The target is a Streptomyces protein of the endonuclease/exonuclease/phosphatase family. The site consists mostly of loops, with a few strand residues, and mixes charged side chains with histidines and aromatic rings. The binder is a 72-residue minibinder with two helices and a loop at each end.

Target sequence: MTPRDLCVVSYNTLNGGRDRDGSPHRLTTQLEILKELAPDVLCLQEAKRWDENGGEQVNAVAAALDMEPRLARSASHGCHLITLVRPPRVRFLRFYPDIAEGNFHHTVSRAILQVEGVETPLHVLHTHLDPFSPRDRVAEAGWLTPYGDRDDTLLVGDLNTEAPRDPEPTSWDWLPPTQYASHRIQHPDGNYGDLDKAAMSALLTAGFIDPAADLELPFARTAGHWHPGDRDHRSDYILTTNHLSWQMQSYTVIDTPRARDAADHLPVVAHLHRTF

Starting binder sequence: MTDLEPVSEEAAVLLEQLKEIEKEMDAIMDQGDAMGNPEYRALDKAYRKIYRKAERIYDKHKYGEGYKYPIY

Structure prediction before any mutation:
Amino acid sequence: MTPRDLCVVSYNTLNGGRDRDGSPHRLTTQLEILKELAPDVLCLQEAKRWDENGGEQVNAVAAALDMEPRLARSASHGCHLITLVRPPRVRFLRFYPDIAEGNFHHTVSRAILQVEGVETPLHVLHTHLDPFSPRDRVAEAGWLTPYGDRDDTLLVGDLNTEAPRDPEPTSWDWLPPTQYASHRIQHPDGNYGDLDKAAMSALLTAGFIDPAADLELPFARTAGHWHPGDRDHRSDYILTTNHLSWQMQSYTVIDTPRARDAADHLPVVAHLHRTF
Amino acid sequence: MTDLEPVSEEAAVLLEQLKEIEKEMDAIMDQGDAMGNPEYRALDKAYRKIYRKAERIYDKHKYGEGYKYPIY
């Protein structure tokens, strides 16, 4: 990794990579993937119970990756957010574990980062948006929209929403009608329409950029591989603001057999580059 | 949080409530399709409310009565 390149990764680990029987096999595989990616900035979601025992699990993962961690507590079943950076290349100038006054289902953190040799700080907003309610997800997005025109800002995490340019389903057989209200637009006449993408639309209108759309990339799922019959969709993002002094060199999803076996979400990887 | 030692009678009650809710949520997860289960959603909502109450108690115990979790 050159001084002008920065690797950012988002990864929903599914309960911190631990199975119900306590097995850390998935976490072991996740760490192998993450070591190979060698992120400079890493955003993990669903770090379930990693606050326990004095942060033992956070510290072990951080040590295995040679990274410095910050934990943002989530009240939802202990599924915390962890933001990590790789010193000395990247260091925390400041970390806010909750910028929304406790109004998120999980939480939303803001990290202000110094990249070695770069005068302008990089801001990382990290969240895991509400998994149940499109309306609550829009309300959560409203806490983030004021950042949409900020300089050098990323919005990273499992946003639990698809993007406007993503394909709509060709049928609704995969979705029981009891779940239409949590997934589909309901029109004033009571009929249901396409997927509810209002939270993502609010973010994009505010100035956040979906790199997959901006670079005109082919569709790449971030979830849908876990169970037979699951629908391929995007849920995980590294969005940028439109005032980014870094150029997006690549934006990829790690969709390998190993990654498919490690969690119900796939890692999202952004490589950023500065011309100076 | 549920691994903490109780610091008061109120804390002990809250921690026990969290443990019981975790057990119920785990049982539903064992059945599959927890995200589509209204009982799971209701348990998660109750858990979050109790968790935030306990969080305030333990933050004050660890860092002092004037401590506020940094929200920004």

All structures, and all judgments of whether a swap helps, harms or spares binding, come from computation rather than measurement. Each variant is made from and compared with the baseline, the best design up to that point.

## Variant 1: position 41

R to K at position 41 replaces an arginine in the binder's second helix that rests against target F132. The swap is predicted to weaken binding and is not kept. No reliable bound structure emerges. Since the charge is preserved, the loss may reflect how well arginine's flat guanidinium group suits an aromatic ring.

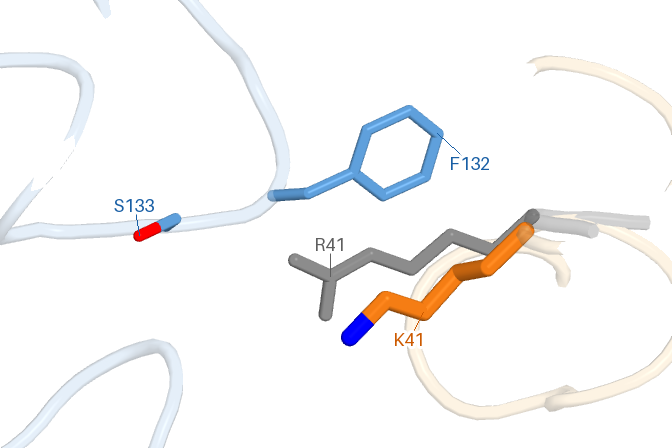
R to K at position 41, with the old side chain in gray, the new one in orange, and target F132 and S133 in blue. These views use one predicted model apiece and draw its polar contacts as dashes; the description keeps to bonds found in a majority of the models.

## Variant 2: position 3

D to E at position 3 lengthens an acid in the binder's N-terminal loop. The aspartate lies against the like-charged target E52 and hydrogen-bonds to the backbone of target N53. The swap is expected to raise affinity, and it enters the baseline.

Glutamate keeps both contacts and adds target D51, perhaps because its extra methylene lets the charge move away from E52. Elsewhere, binder L4 meets target R73, binder Y47 meets target S76, and binder R48 gains a hydrogen bond to target H105.

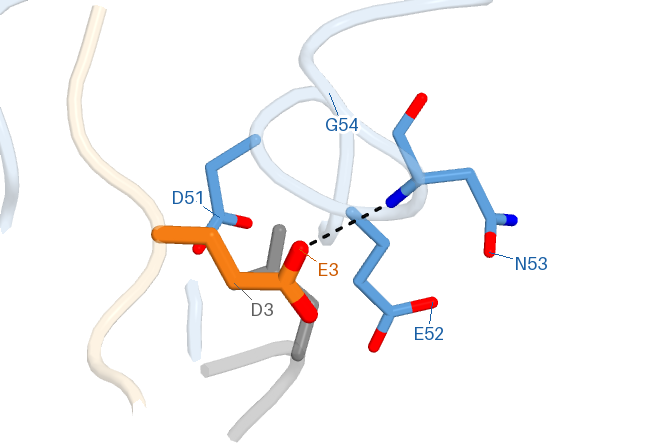
D to E at position 3, beside target D51, E52, N53 and G54.

## Variant 3: position 44

D to H at position 44 replaces a second-helix aspartate that hydrogen-bonds to target S76 and H105. Against the baseline, the computed outcome is strongly negative for binding, and the aspartate stays. The variant cannot be placed with confidence, but a bulkier, mostly neutral ring probably cannot reproduce the carboxylate's two bonds.

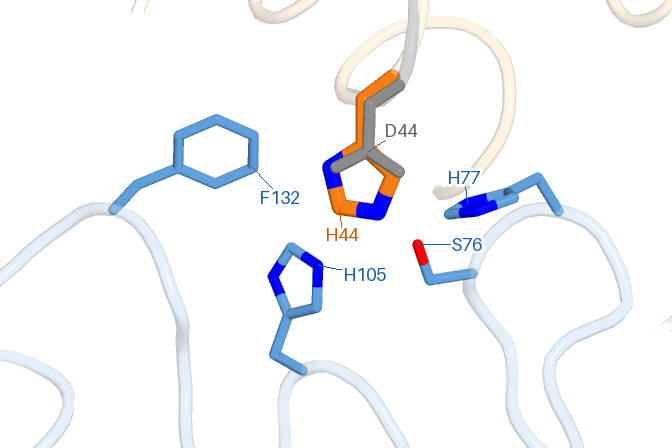
D to H at position 44, with target S76, H77, H105 and F132.

## Variant 4: position 70

P to I at position 70 changes a proline in the binder's C-terminal loop that touches target Y96. The variant is predicted to engage the target less strongly than the baseline does, and is set aside. Isoleucine finds no lasting partner, and binder L4 and E55 lose, respectively, their packing and salt bridge with target R73. Proline's rigidity may help organize this region.

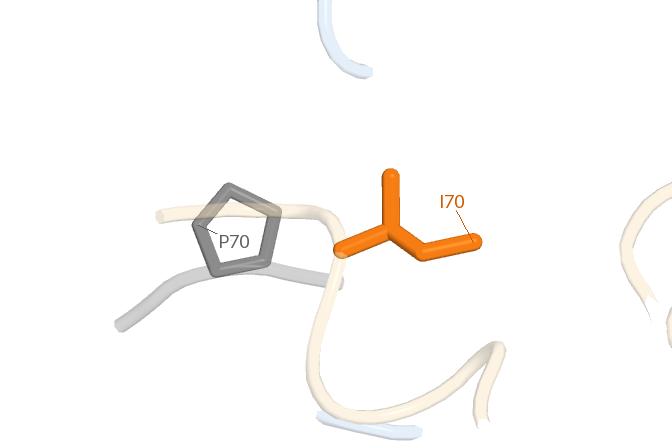
P to I at position 70 of the binder.

## Variant 5: positions 48 and 55

R to E at position 48 and E to K at position 55 reverse two charges on the second helix. The arginine lies along target A75, S76 and H105, hydrogen-bonding to the last, while the glutamate forms a salt bridge with target R73. Modelling estimates that the pair greatly diminishes binding, so neither swap is kept.

There is no dependable complex to inspect. Lost bonds and repulsion between the lysine and target R73 are plausible causes, but their shares cannot be separated.

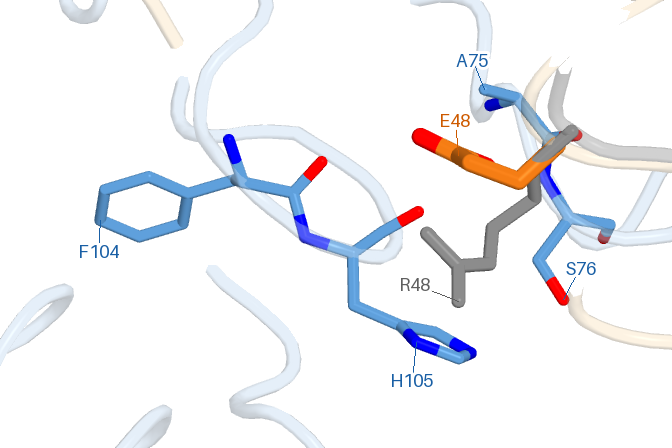
R to E at position 48, with target A75, S76, F104 and H105.

## Variant 6: positions 22 and 59

E to S at position 22, in the first helix, accompanies D to W at position 59, in the second. The old acids form salt bridges with target R49 and R73, respectively. The key point is that the pair strengthens the predicted interaction, and both swaps join the baseline.

Serine hydrogen-bonds to target R49 and H77, whereas tryptophan only grazes target R73. Binder T2 also gains contact with target G54, and binder E3 pairs backbone to backbone with target D51. The small hydroxyl may fit its niche better, though neither swap is tested alone.

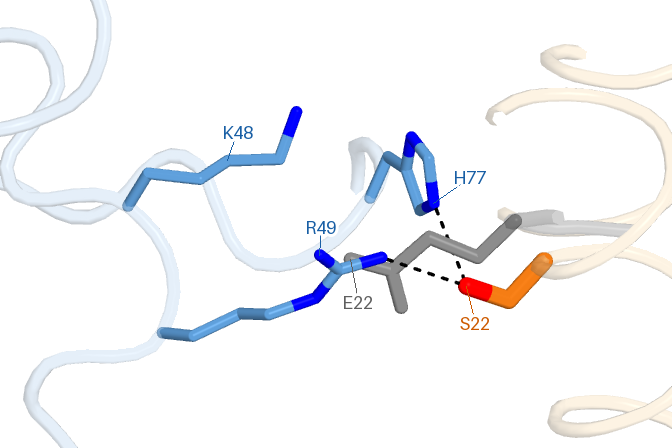
E to S at position 22, near target K48, R49 and H77.

## Variant 7: positions 3 and 30

E to R at position 3 is paired with D to E at position 30, in the first helix. Binder E3 contacts target D51 through packing and a backbone hydrogen bond, while binder D30 hardly reaches target R20. The pair is predicted to weaken binding sharply and is dropped. No trustworthy pose is available to explain this, although arginine might have seemed a natural match for an acidic target loop.

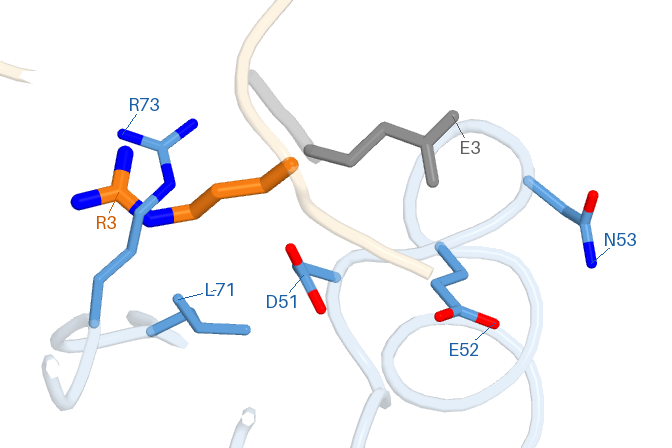
E to R at position 3, with target D51, E52, N53, L71 and R73.

## Variant 8: positions 29 and 72

M to E at position 29 replaces a first-helix methionine that only brushes target N15, R20, K48 and H77. Y to F at position 72 removes the hydroxyl from the binder's last residue, which bonds to the backbone of target L71 and leans on target F95. Together they are expected to raise affinity, and both are carried forward.

Glutamate forms a salt bridge with target K48 and a hydrogen bond with target H77, suggesting that an acid suits this polar, basic patch. Phenylalanine lies against target F95 and P97. Binder M1 also reaches target P97, and binder K68 pairs with target E101. Either swap could account for the gain.

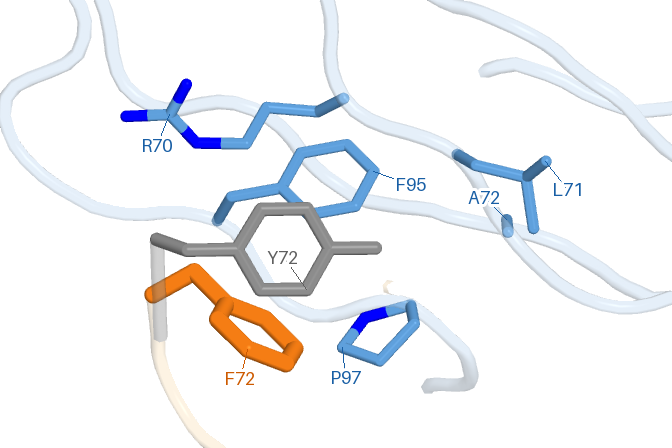
Y to F at position 72, with target L71, F95 and P97 among its neighbours.

## Variant 9: position 4

L to D at position 4 puts an acid in place of the N-terminal-loop leucine that rests on target R73. Relative to the baseline, the computed effect on binding is strongly negative, and leucine is retained. Aspartate makes no stable contact despite its complementary charge. The binder shifts, and its M1 leaves target L71, R73 and P97, suggesting that nonpolar packing anchors this loop.

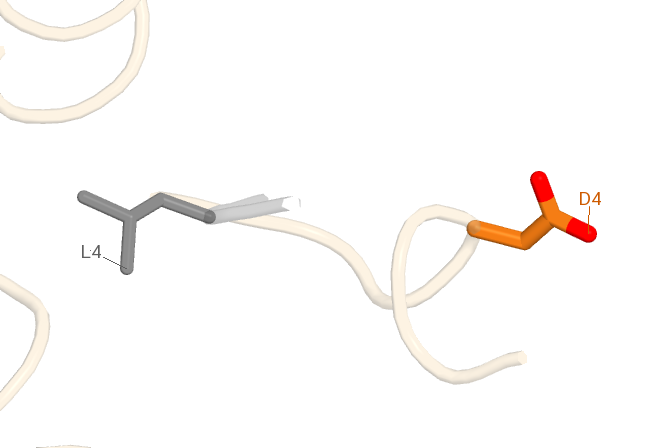
L to D at position 4 of the binder.

## Variant 10: positions 3 and 40

E to D at position 3 comes with Y to F at position 40, in the second helix. The glutamate touches target D51 and E52, and the tyrosine skims target H77. The variant is modelled as engaging the target far less strongly than the baseline, and is not kept.

Phenylalanine remains peripheral. Aspartate bonds to the backbone of target E52, but loses the backbone pairing with target D51 and sits close to its negative charge. Binder M1, T2 and L4 each lose a contact. Variant 2 points to the shorter acid as the likelier cause.

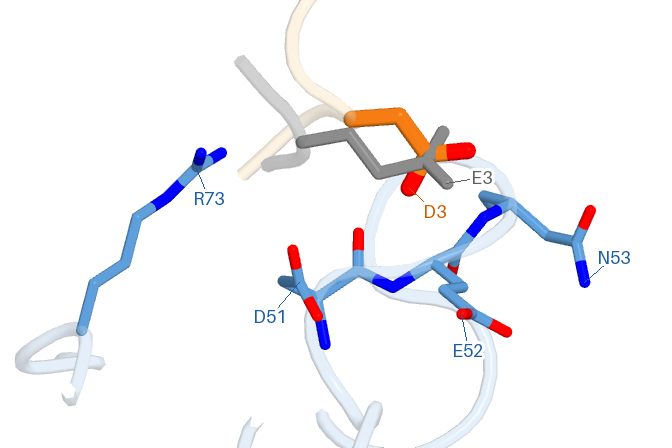
E to D at position 3, beside target D51, E52, N53 and R73.

## Variant 11: positions 2 and 44

T to E at position 2 is combined with D to Y at position 44. The threonine touches target G54 and bonds through its backbone to target R73, while the aspartate bonds to target S76 and H105. The calculation estimates that binding is greatly diminished, and the baseline stands.

Glutamate keeps only the backbone bond. Tyrosine presses against target S76, H105 and F132 without the hydrogen bonds, and the binder moves. As in variant 3, a ring seems a poor substitute at position 44, though position 2 may contribute.

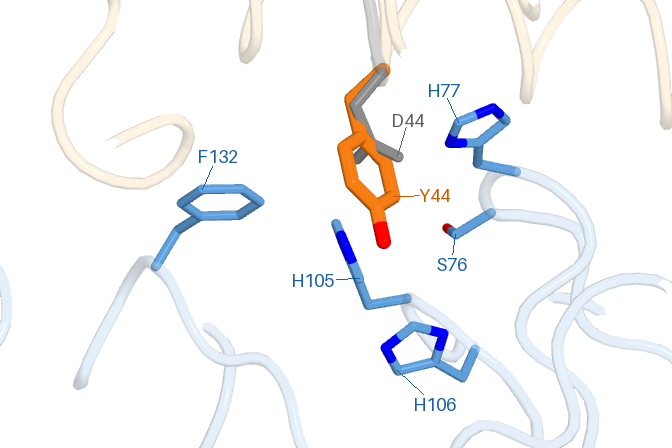
D to Y at position 44, with target S76, H77, H105, H106 and F132.

## Variant 12: position 41

R to G at position 41 removes the side chain that lies on target F132. The main result is a weaker predicted interaction, so arginine remains. Glycine makes no persistent contact, and binder M1 and K68 also lose packing. This again suggests a specific fit between arginine and the ring, and glycine may also loosen the helix.

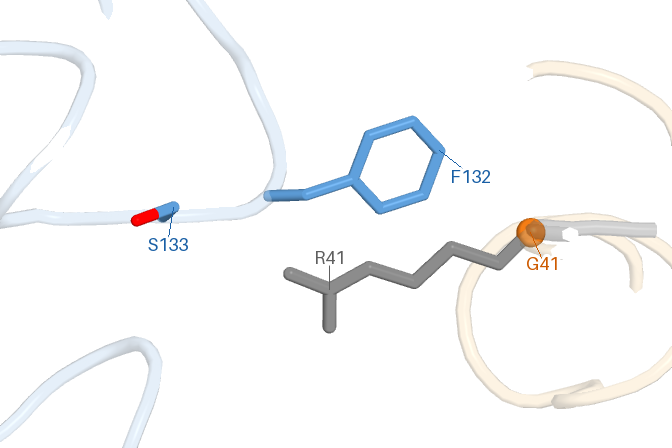
R to G at position 41, next to target F132 and S133.

## Variant 13: positions 69 and 71

Y to I at position 69 and I to V at position 71 shrink two residues in the C-terminal loop. The tyrosine contacts target D98, and the original isoleucine contacts target R94 and Y96. The pair weakens predicted binding and is set aside. Binder I69 now scarcely reaches target D98, and binder V71 only brushes target I99, so the smaller side chains probably cover too little surface.

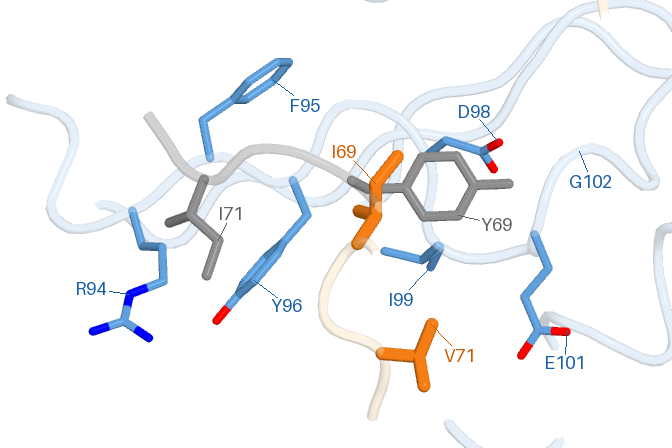
Y to I at position 69 and I to V at position 71, with target residues including R94, Y96, D98 and I99.

## Variant 14: position 4

L to K at position 4 substitutes a positive side chain for the leucine on target R73. The swap is expected to lower affinity substantially and is not adopted. Lysine has no steady partner, the pose changes, and binder M1 and T2 lose contacts. With both charges disfavored, leucine's nonpolar bulk appears to be what matters.

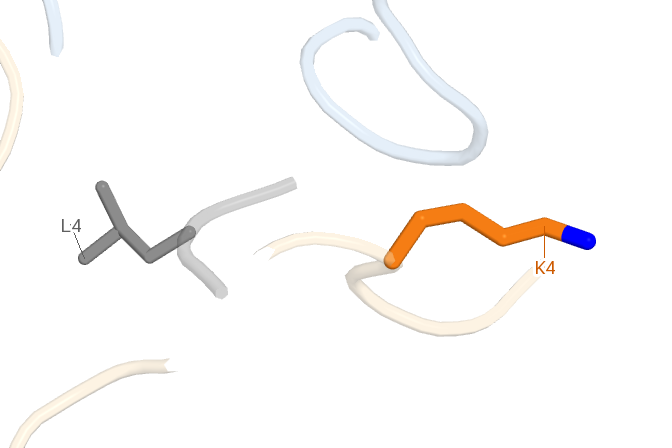
L to K at position 4 of the binder.

## Variant 15: positions 1 and 3

M to E at position 1 accompanies E to N at position 3. The methionine nestles against target L71, R73 and P97, and the glutamate against target D51 and E52. The computed comparison with the baseline is negative for binding, and neither swap is kept.

Binder E1 holds no stable contact, while binder N3 trades the acidic loop for a backbone hydrogen bond to target R73. Losing either the nonpolar packing or the pairing with target D51 could explain the decline.

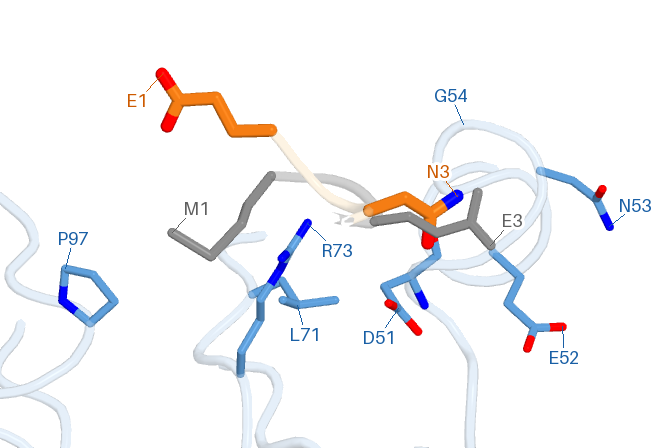
M to E at position 1 and E to N at position 3, with target residues including D51, E52, L71, R73 and P97.

## Variant 16: positions 22 and 35

S to E at position 22 is paired with M to G at position 35, between the helices. The serine bonds to target R49 and H77, and the methionine covers target P131 and F132. This variant is predicted to engage the target less strongly than the baseline, which is retained.

Glutamate regains the salt bridge with target R49, but gives up target H77 and approaches the like-charged target E52. Glycine leaves the nonpolar patch almost untouched. Both changes may contribute.

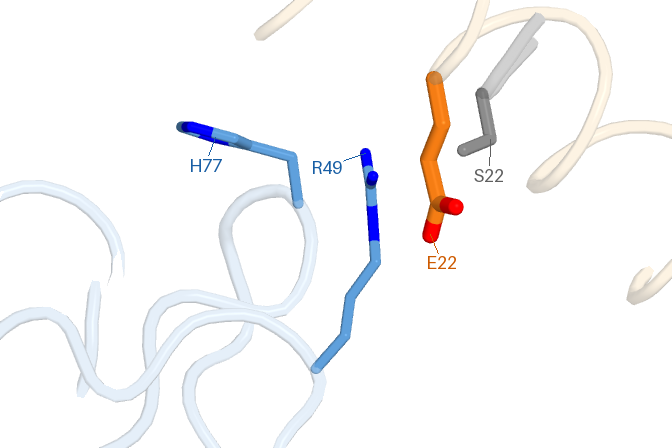
S to E at position 22, near target R49 and H77.

## What the predictions favor

The best design is variant 8, whose predicted binding ranks far above that of the start and whose interface is modelled with confidence. It carries E3, S22, E29, W59 and F72.

Final binder sequence: MTELEPVSEEAAVLLEQLKEISKEMDAIEDQGDAMGNPEYRALDKAYRKIYRKAERIYWKHKYGEGYKYPIF

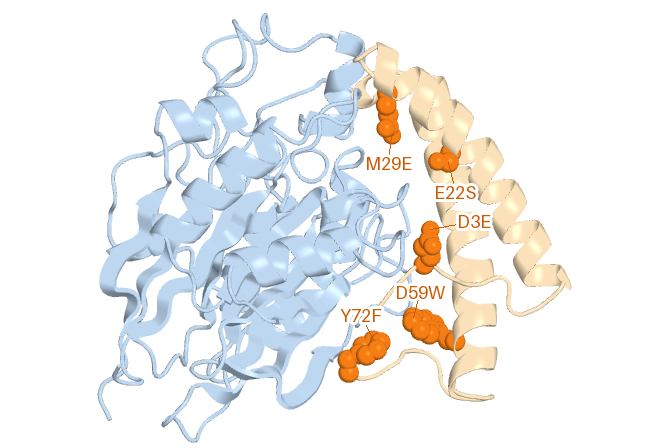
The final complex, with the target in pale blue, the binder in pale orange, and side chains that differ from the start as orange spheres.

On the binder's second helix, the predictions favor a compact acid at position 44 for target S76 and H105, and arginine at position 41 for target F132. Binder Y47, R48, Y51 and R52 surround target A75, though none is tested alone. At the N-terminus, glutamate is preferred at position 3 and leucine at position 4.

Evidence from paired swaps is less direct. It supports a small hydroxyl at position 22 and an acid at position 29, facing target K48, R49 and H77, along with methionines at positions 1 and 35. The C-terminal loop fares best with large aromatic or nonpolar side chains at positions 69, 71 and 72, and a single swap supports proline at position 70.

The predictions disfavor charge at position 4, rings at position 44, lysine or glycine at position 41, and joint charge reversal at positions 48 and 55. At this site, side-chain length, shape and hydrogen bonding appear to matter at least as much as complementary charge.